# Antibody Fv variants against a PadR N-terminal domain-containing protein

The target was the transcription regulator PadR N-terminal domain-containing protein from Actinomycetes.

Target sequence: MYRMVPTSDIVLTQLRKGVVEYCVLACLRSGPAYGLELAERLGSDSSLLTSEGTLYPLLSRVRQQGWVTTTQVPSAVGPPRRYYEITDEGRAALETFLATWSRFTTDVRTTLES

Starting Fv, numbered sequentially along each chain: VH: QVQLQESGPGLVKPSETLSLTCTVSGFSVSFAFVHWVRQAPGKGLEWLGVIVGGGVTFYNTPFTSRLTISVDTSKNQFSLKLSSVTAADTAVYYCARMLNKALAHWGQGTLVTVSS VL: EIVLTQSPDFQSVTPKEKVTITCRASQSIGKNLHWYQQKPDQSPKLLIKHASTLVSGIPSRFSGSGSGTDFTLTINSLEAEDAATYYCQQSDMGTLTFGQGTKLEIK

In silico complex, binder last:
């Protein structure tokens, strides 16, 4: 067993860093979403989110950056639902990311295919 | 371009149900916050309630027994029903889309008069 | 319930003057205060969001300030078309609250 060969899970963790925040913003482009709805959208493929436990710290950071706002709406069946909504600042951050990502992924692909 | 437009009868008899629609375009009704606000003649703005995409609603306390807000996604419409109306319910009724806790887009309003 | 109290209720003002309208919240609302202009027979129009952020397309003579409980809308050089009623608004737990309004007239 080689200690220096990472597992898929380790590599995926490294690949998600700095990217998943923008995936959250992309989910919010069309309008506000409740936390569970976001977990469903991002968790349909194991490559983006491993659990709901990783989503809420991420949402807290994104809100702290001013990229989303929250609105709580009372619920008949439990605690108030917290809806997340992208701000103008969040949209600008996503636009910057998308432009940068396009160039970055092209450069990575070119390098990896050499 | 976001648009909201209220419509419904201008006259409603006391004790009957006031029924209005808000037809929208330029945003997804499935993922929007839409509020109903009214304004009695010469008076200030009064919040009635909110609907969030998927049909989750919350009403201002005085109206909880009389107010129903709903959405029909196939028609791009929100609806308001207020039962057992009196002259005190005479007002201009607005629908408005909320973005980040501010009412960014408003309909033109529709006057409803409650009279015999 | 959060109550928003505006001051003054009414003000007659001269063009080119600076106008100040206040809104006081009954408890702290951070920067969750928004200002609207309503001209006669028109729907309200959002001017300022989150206490101080000017909405795109609104003239720069409008500005907002404040945080917590005390908020101010300022018109730095009043124009005739600014004659209207101004409302402040906050949102808490899905509930919206409006101030009672401040009517500005040109004289």
């Amino acid at each position: 067993m080689y200690r220096m060969v990472p597992t898929s899970d380790i590599v995926l963790t490294q690949l998600r860093k700095g990217v998943v925040e923008y995936c959250v913003l992309a989910c919010l482009r069309s309008g506000p979403a409740y936390g569970l709805e976001l977990a469903e959208r991002l968790g349909s493929d194991s490559s983006l989110l491993t659990s709901e436990g990783t989503l809420y710290p991420l949402l807290s950071r994104v809100r702290q950056q001013g990229w989303v706002t929250t609105t709580q709406v009372p619920s008949a069946v439990g605690p108030p639902r917290r809806y997340y909504e992208i701000t103008d600042e969040g949209r600008a951050a996503l636009e910057t990311f998308l432009a940068t990502w396009s160039r970055f992924t092209t450069d990575v692909r070119t390098t990896l295919e050499s | 371009q976001v648009q909201l437009q209220e419509s419904g009868p201008g006259l409603v008899k006391p004790s009957e149900t006031l029924s209005l629609t808000c037809t929208v375009s330029g945003f997804s009704v499935s993922f929007a916050f839409v509020h109903w606000v009214r304004q009695a003649p010469g008076k200030g703005l009064e919040w009635l309630g909110v609907i969030v995409g998927g049909g989750v609603t919350f009403y201002n306390t005085p109206f909880t027994s009389r107010l129903t807000i709903s959405v029909d996604t196939s028609k791009n419409q929100f609806s308001l029903k207020l039962s057992s109306v009196t002259a005190a319910d005479t007002a201009v009724y607005y629908c408005a889309r909320m973005l980040n806790k501010a009412l960014a887009h408003w309909g033109q309003g529709t006057l409803v008069t409650v009279s015999s | 319930e959060i109550v928003l109290t505006q001051s003054p209720d009414f003000q007659s003002v001269t063009p080119k003057e600076k106008v100040t309208i206040t809104c006081r919240a009954s408890q702290s609302i951070g920067k969750n205060l928004h200002w609207y202009q309503q001209k006669p027979d028109q729907s309200p129009k959002l001017l300022i969001k989150h206490a101080s952020t000017l909405v795109s397309g609104i003239p720069s003579r409008f500005s907002g300030s404040g945080s917590g409980t005390d908020f101010t809308l300022t018109i730095n050089s009043l124009e005739a078309e600014d004659a209207a009623t101004y409302y402040c608004q906050q949102s808490d737990m899905g509930t919206l609250t409006f101030g009672q309004g401040t009517k500005l007239e040109i004289k």

Every structure and binding outcome described here was computed, and none was measured.

## H:Phe31Arg

The H:Phe31Arg mutation in CDR-H1 was expected to enhance affinity, and this variant became the parent sequence. Phenylalanine had only rested against target Gly31 (target residues carry no H: or L: prefix). Arginine kept that contact and added a hydrogen bond to the Pro32 backbone. Loops often leave backbone carbonyls available to a donor, and this bond probably outweighed the like charge of nearby Arg41.

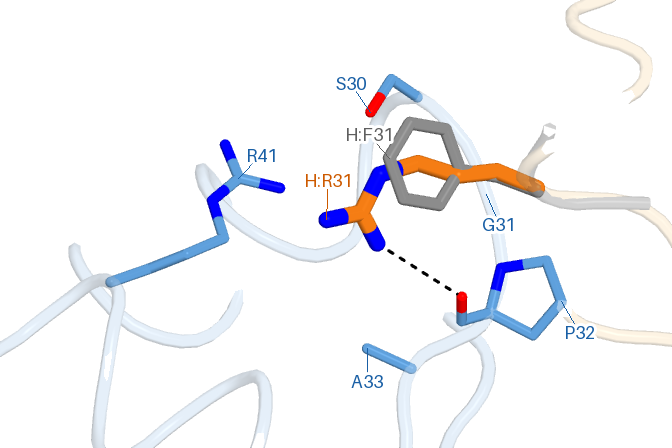
H:Phe31Arg beside Gly31, Pro32 and Arg41, with the old side chain gray, the new one orange and target residues blue. Here and below, any dashes link polar atoms that lie close in one sampled model; the text goes by what most predictions agree on, which may be fewer bonds.

## H:Arg31Gly

With H:Arg31Gly, the Fv was predicted to bind far more weakly, so arginine stayed. No reliable bound structure emerged. Removing the side chain presumably sacrificed both the packing on target Gly31 and the bond to Pro32, and glycine may also have loosened CDR-H1.

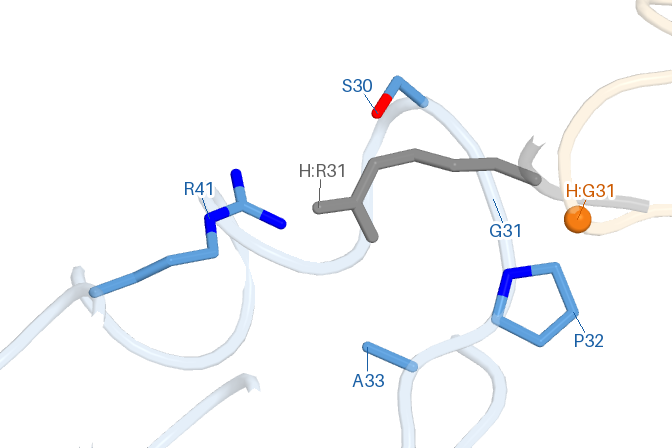
H:Arg31Gly near target Gly31, Pro32 and Arg41.

## H:Phe58Arg

The calculation disfavored H:Phe58Arg in CDR-H2, and it was dropped. Both side chains lay against target Pro74, which L:Met93 now also touched, but the backbone hydrogen bond between L:Gly94 and Gln72 disappeared. A charge may be poorly suited to this nonpolar patch, although the contacts did not establish the cause.

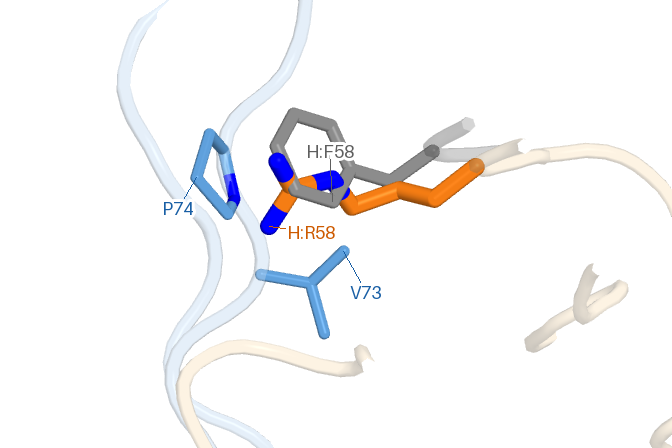
H:Phe58Arg beside target Val73 and Pro74.

## H:Arg31Leu

The H:Arg31Leu variant was predicted to bind worse and was set aside. Leucine leaned on target Ser30 instead of Gly31 and could not hydrogen-bond to Pro32. As with the original phenylalanine, nonpolar contact alone seemed to serve this loop less well than a long hydrogen-bond donor.

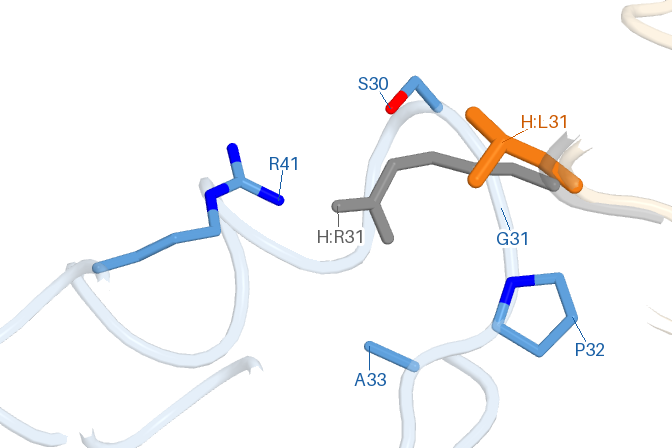
H:Arg31Leu alongside target Ser30, Gly31 and Pro32.

## H:Gly53Asn

H:Gly53Asn in CDR-H2 was predicted to stabilize the complex and joined the parent sequence. Glycine had made no consistent target contact, whereas asparagine hydrogen-bonded to the Pro32 backbone. Neighboring H:Val52 also gained packing against Val73. The short amide plausibly strengthened the hold on the loop that H:Arg31 already engaged.

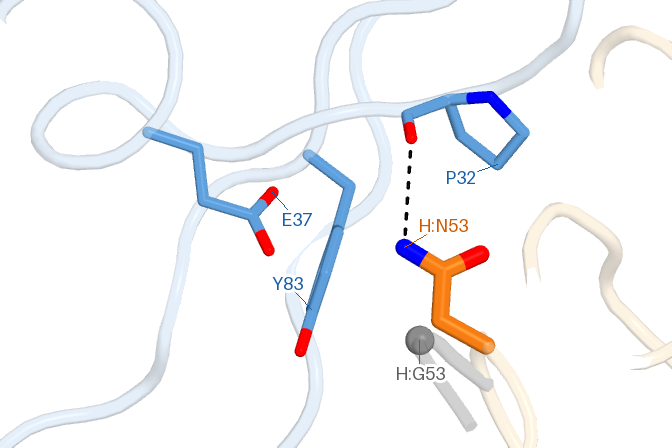
H:Gly53Asn with target Pro32, Glu37 and Tyr83.

## H:Phe58Gln

Predicted affinity was about the same with H:Phe58Gln, and phenylalanine was retained. Glutamine preserved the contact with target Pro74, while H:Phe33 picked up Val73. An aromatic ring therefore appeared unnecessary at H:58, where a neutral polar side chain was tolerated better than arginine.

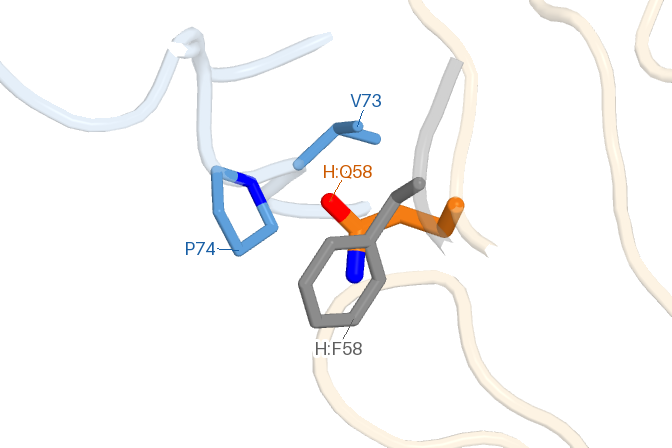
H:Phe58Gln next to target Val73 and Pro74.

## H:Arg31Ser and H:Ala32Val

Together, H:Arg31Ser and H:Ala32Val were expected to reduce affinity sharply, and neither was kept. The variant could not be placed reliably on the target. In the current parent sequence, H:Arg31 hydrogen-bonded to Ser30 and to the backbones of Cys27, Gly31 and Pro32, a network probably beyond serine's reach. H:Ala32 only grazed Pro32, but valine might have crowded the loop, and the two effects could not be separated.

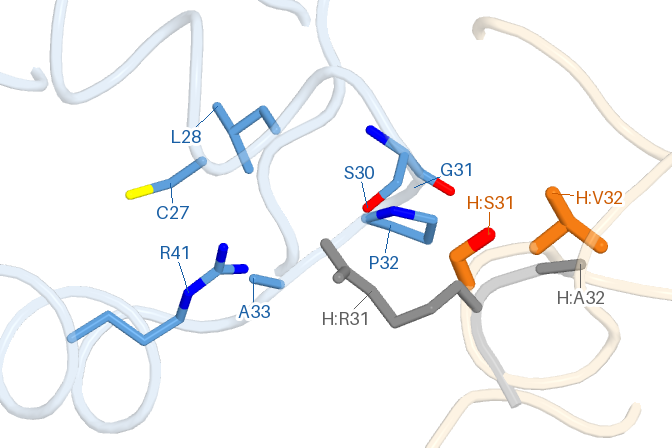
H:Arg31Ser and H:Ala32Val overlaid on the parent pose, near target Cys27, Ser30, Gly31 and Pro32.

## H:Met98Thr and H:Leu99Val

The CDR-H3 pair H:Met98Thr and H:Leu99Val left predicted binding essentially unchanged and was not adopted. Both positions merely brushed target Glu85 before and after, and H:98 lost a marginal contact with Thr71. Packing on Val73 passed from H:Val52 to H:Phe33 and H:Phe58, and the L:Gly94 bond to Gln72 was lost. The mutated side chains seemed to contribute little directly.

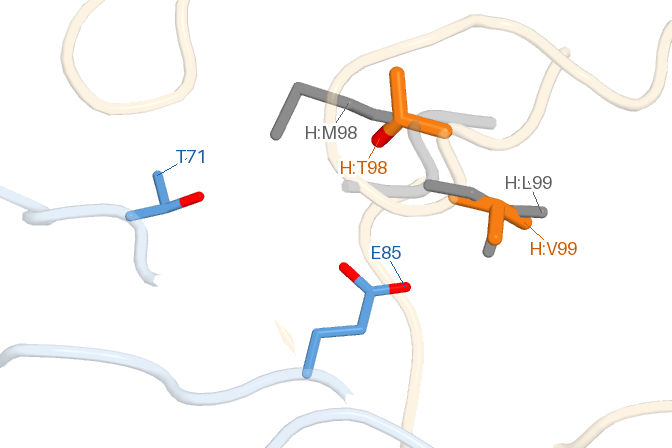
H:Met98Thr and H:Leu99Val near target Thr71 and Glu85.

## H:Asn53Pro

H:Asn53Pro was predicted to destabilize the complex, so asparagine remained. Proline gave up the bond to target Pro32, instead packing against Tyr83 and bonding to it through the binder backbone. Meanwhile, H:Val52 lost its packing on Val73 and Tyr83, as did H:Arg31 on Ser30. The rigid ring may have reshaped CDR-H2 at a cost that its new contacts did not repay.

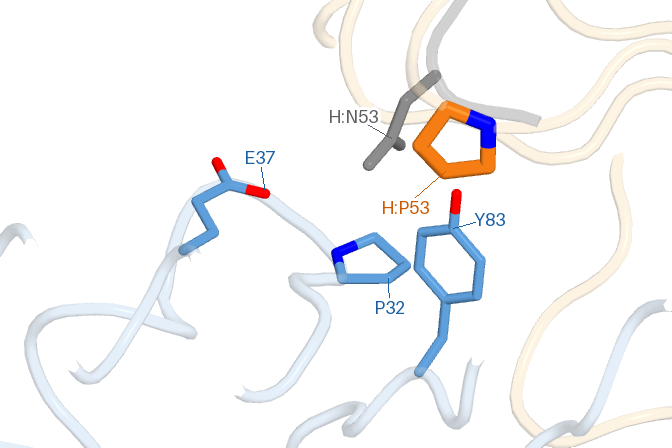
H:Asn53Pro with target Pro32, Glu37 and Tyr83.

## H:Phe58Met

The calculation rated H:Phe58Met about level with the parent sequence, which stood. Methionine covered target Val73 as well as Pro74, and H:Phe33 and H:Val56 also reached Val73. The L:Gly94 bond to Gln72 again vanished without a net penalty, suggesting that its loss alone did not explain the H:Phe58Arg result.

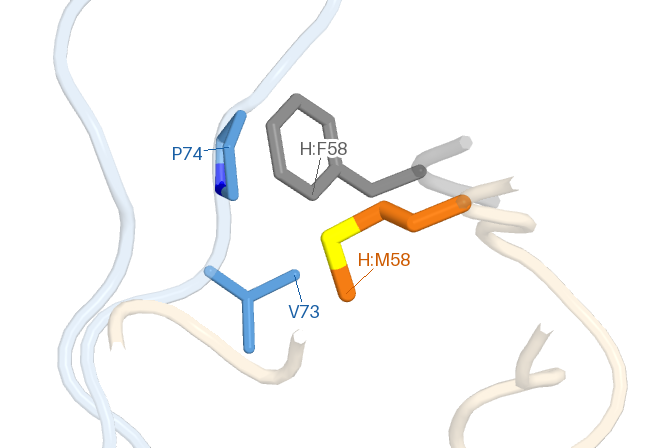
H:Phe58Met beside target Val73 and Pro74.

## H:Phe33Leu and H:Val56Ile

A variant combining H:Phe33Leu in CDR-H1 with H:Val56Ile in CDR-H2 was predicted to bind much worse and was discarded. It yielded no dependable binding geometry. H:Phe33 had nestled among target Pro32, Thr71 and Tyr83, while H:Val56 only skimmed Val73, Pro74, Arg81 and Tyr83. Loss of the ring was thus the likelier cause, though this pair did not isolate it.

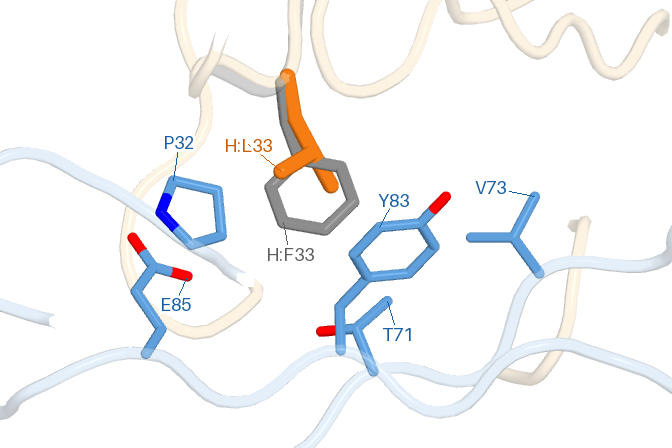
H:Phe33Leu superimposed on the parent pose, among target Pro32, Thr71 and Tyr83.

## H:Phe33Ser

On its own, H:Phe33Ser was expected to reduce affinity greatly, and phenylalanine stayed. The modelled complex was too uncertain to interpret. A small hydroxyl side chain presumably could not bridge target Pro32 in the loop and Thr71 and Tyr83 on the strands as the broad ring had done.

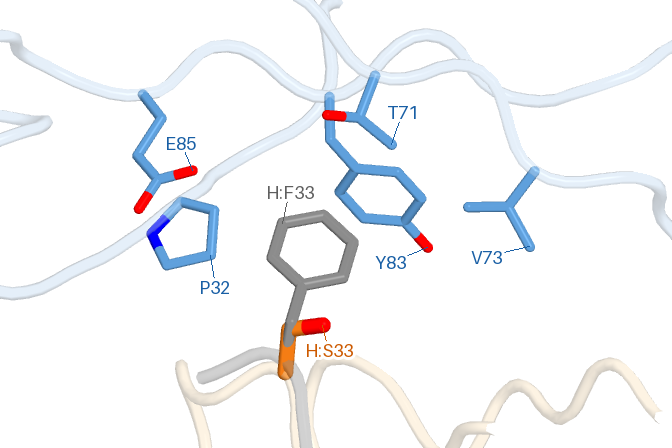
H:Phe33Ser laid onto the parent pose, with target Pro32, Thr71 and Tyr83.

## H:Phe33Trp and H:Asn53Gln

Pairing H:Phe33Trp with H:Asn53Gln was strongly disfavored by the calculation, and the parent sequence was kept. No trustworthy pose was found. Each mutation preserved the general chemistry but enlarged a residue that contacted target Pro32. Tryptophan may have overfilled its site, or glutamine may have carried its amide past the backbone partner.

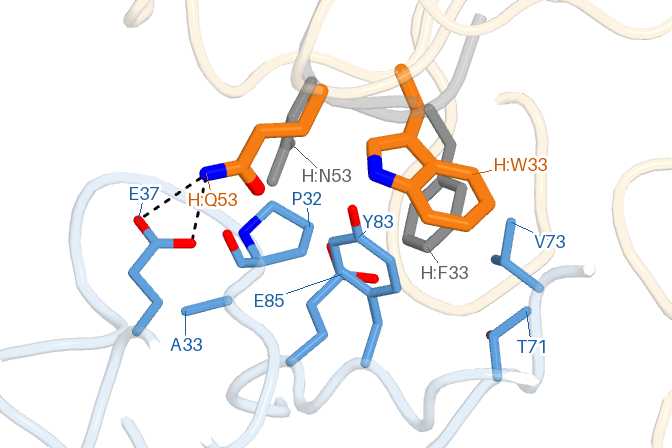
H:Phe33Trp and H:Asn53Gln around target Pro32, Thr71 and Tyr83.

## H:Asn53Leu

Far weaker binding was predicted for H:Asn53Leu, which was rejected. Its placement on the target was unresolved. Leucine resembles asparagine in size but cannot make the side-chain bond to Pro32. Since glycine and proline had both allowed a defined complex without that bond, branched nonpolar bulk probably imposed an additional cost.

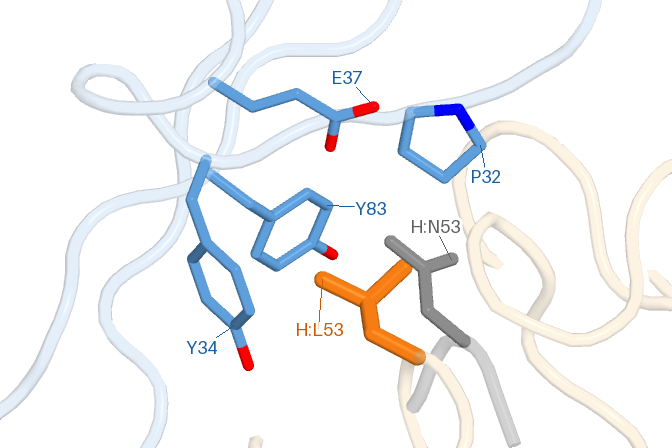
H:Asn53Leu near target Pro32, Tyr34, Glu37 and Tyr83.

## H:Ala32Met and H:Asn100His

The combination of H:Ala32Met and H:Asn100His was predicted to destabilize the complex severely and went no further. Its contacts could not be assigned with confidence. In CDR-H3, H:Asn100 had fitted against target Thr69, Glu85 and Thr87, hydrogen-bonding to Thr69, to the Ile86 backbone and, through its own backbone, to Glu85. Histidine might have disrupted that arrangement, but the added bulk at H:32 could also have been responsible.

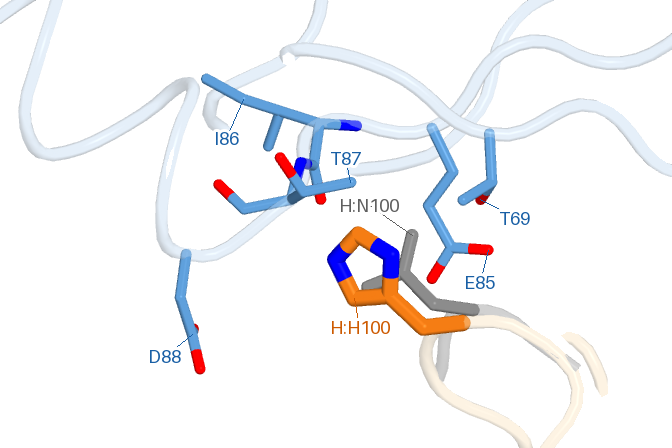
H:Asn100His overlaid on the parent pose, beside target Thr69, Glu85, Ile86 and Thr87.

## H:Phe33Tyr and L:Gly94Ala

With H:Phe33Tyr and the CDR-L3 mutation L:Gly94Ala, the Fv was predicted to bind far worse, so both were left behind. No convincing bound arrangement resulted. Tyrosine may have forced a hydroxyl into the packing among target Pro32, Thr71 and Tyr83. Alternatively, alanine may have distorted the light-chain backbone where glycine had bonded to Gln72.

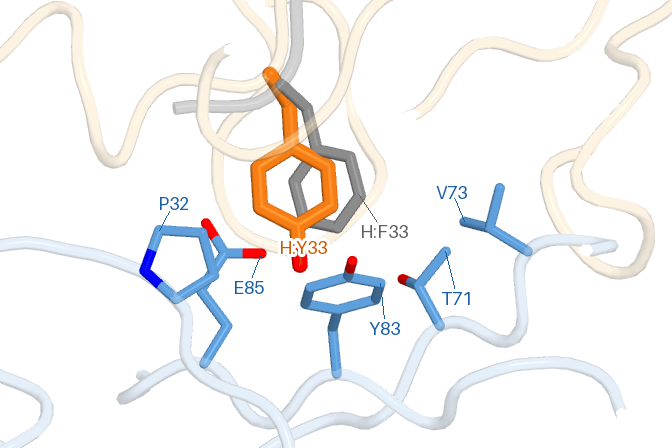
H:Phe33Tyr placed on the parent pose, among target Pro32, Thr71 and Tyr83.

## H:Val56Gln and L:Ser91Phe

The variant carrying H:Val56Gln and L:Ser91Phe was predicted to bind more tightly, and both mutations were carried forward. Glutamine turned valine's glancing contacts into a hydrogen bond with the target Pro74 backbone. In CDR-L3, phenylalanine settled against Thr71, where serine had made no lasting contact. Both apparently extended the binder's reach, but neither was tested alone.

Elsewhere, H:Phe33 and H:Phe58 replaced H:Val52 against Val73, L:Met93 took over the backbone bond to Gln72 from L:Gly94, and H:Asn100 lost its packing on Thr87.

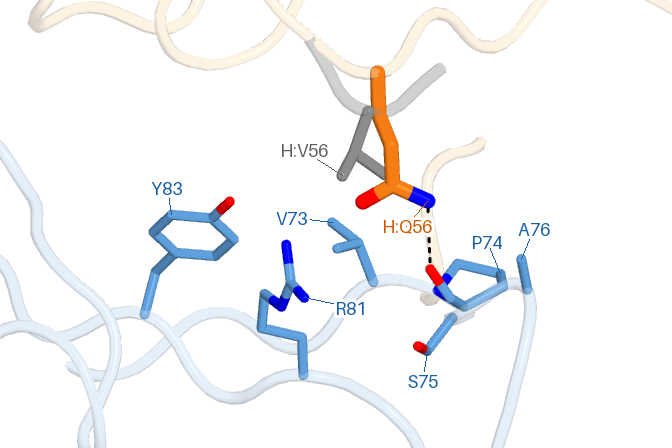
H:Val56Gln near target Val73, Pro74, Ser75 and Arg81.

## The resulting Fv and the target's preferences

The best design combined H:Phe31Arg, H:Gly53Asn, H:Val56Gln and L:Ser91Phe. It was predicted to bind far better than the starting Fv, with a confidently modelled interface.

Final sequence: VH: QVQLQESGPGLVKPSETLSLTCTVSGFSVSRAFVHWVRQAPGKGLEWLGVIVNGGQTFYNTPFTSRLTISVDTSKNQFSLKLSSVTAADTAVYYCARMLNKALAHWGQGTLVTVSS VL: EIVLTQSPDFQSVTPKEKVTITCRASQSIGKNLHWYQQKPDQSPKLLIKHASTLVSGIPSRFSGSGSGTDFTLTINSLEAEDAATYYCQQFDMGTLTFGQGTKLEIK

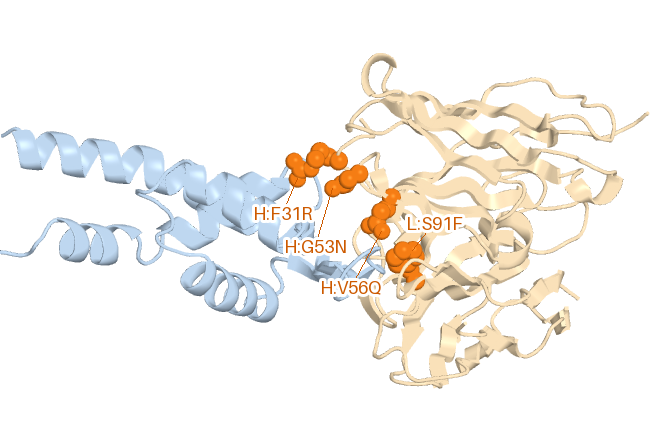
The whole complex, with the target pale blue, the binder pale orange and side chains that differ from the start as orange spheres.

The predictions favored hydrogen-bond donors facing the target's Ser30 to Pro32 loop: a long arginine at H:31 and a compact asparagine at H:53. Between that loop and the strands, they favored phenylalanine at H:33, with H:Val52 alongside on Tyr83. Against Pro74, H:58 accepted phenylalanine, methionine or glutamine, all uncharged. Glutamine at H:56 and phenylalanine at L:91 were favored as a pair.

The rest of the modelled interface relied on H:Asn100 bonding to Thr69 and Glu85, H:Lys101 bonding to the Thr70 backbone, framework L:Lys49 forming a salt bridge with Asp88, and L:Met93 lying across Gln72, Val73, Pro74 and Pro80. None of these was mutated alone, so their requirements remained open.

The calculation argued against glycine or nonpolar residues at H:31, serine at H:33, leucine or proline at H:53, and arginine at H:58. Every paired variant that altered H:Ala32, H:Phe33, H:Asn100 or L:Gly94 was also strongly disfavored. Although the blame within those pairs was unresolved, the predictions favored leaving these residues in place.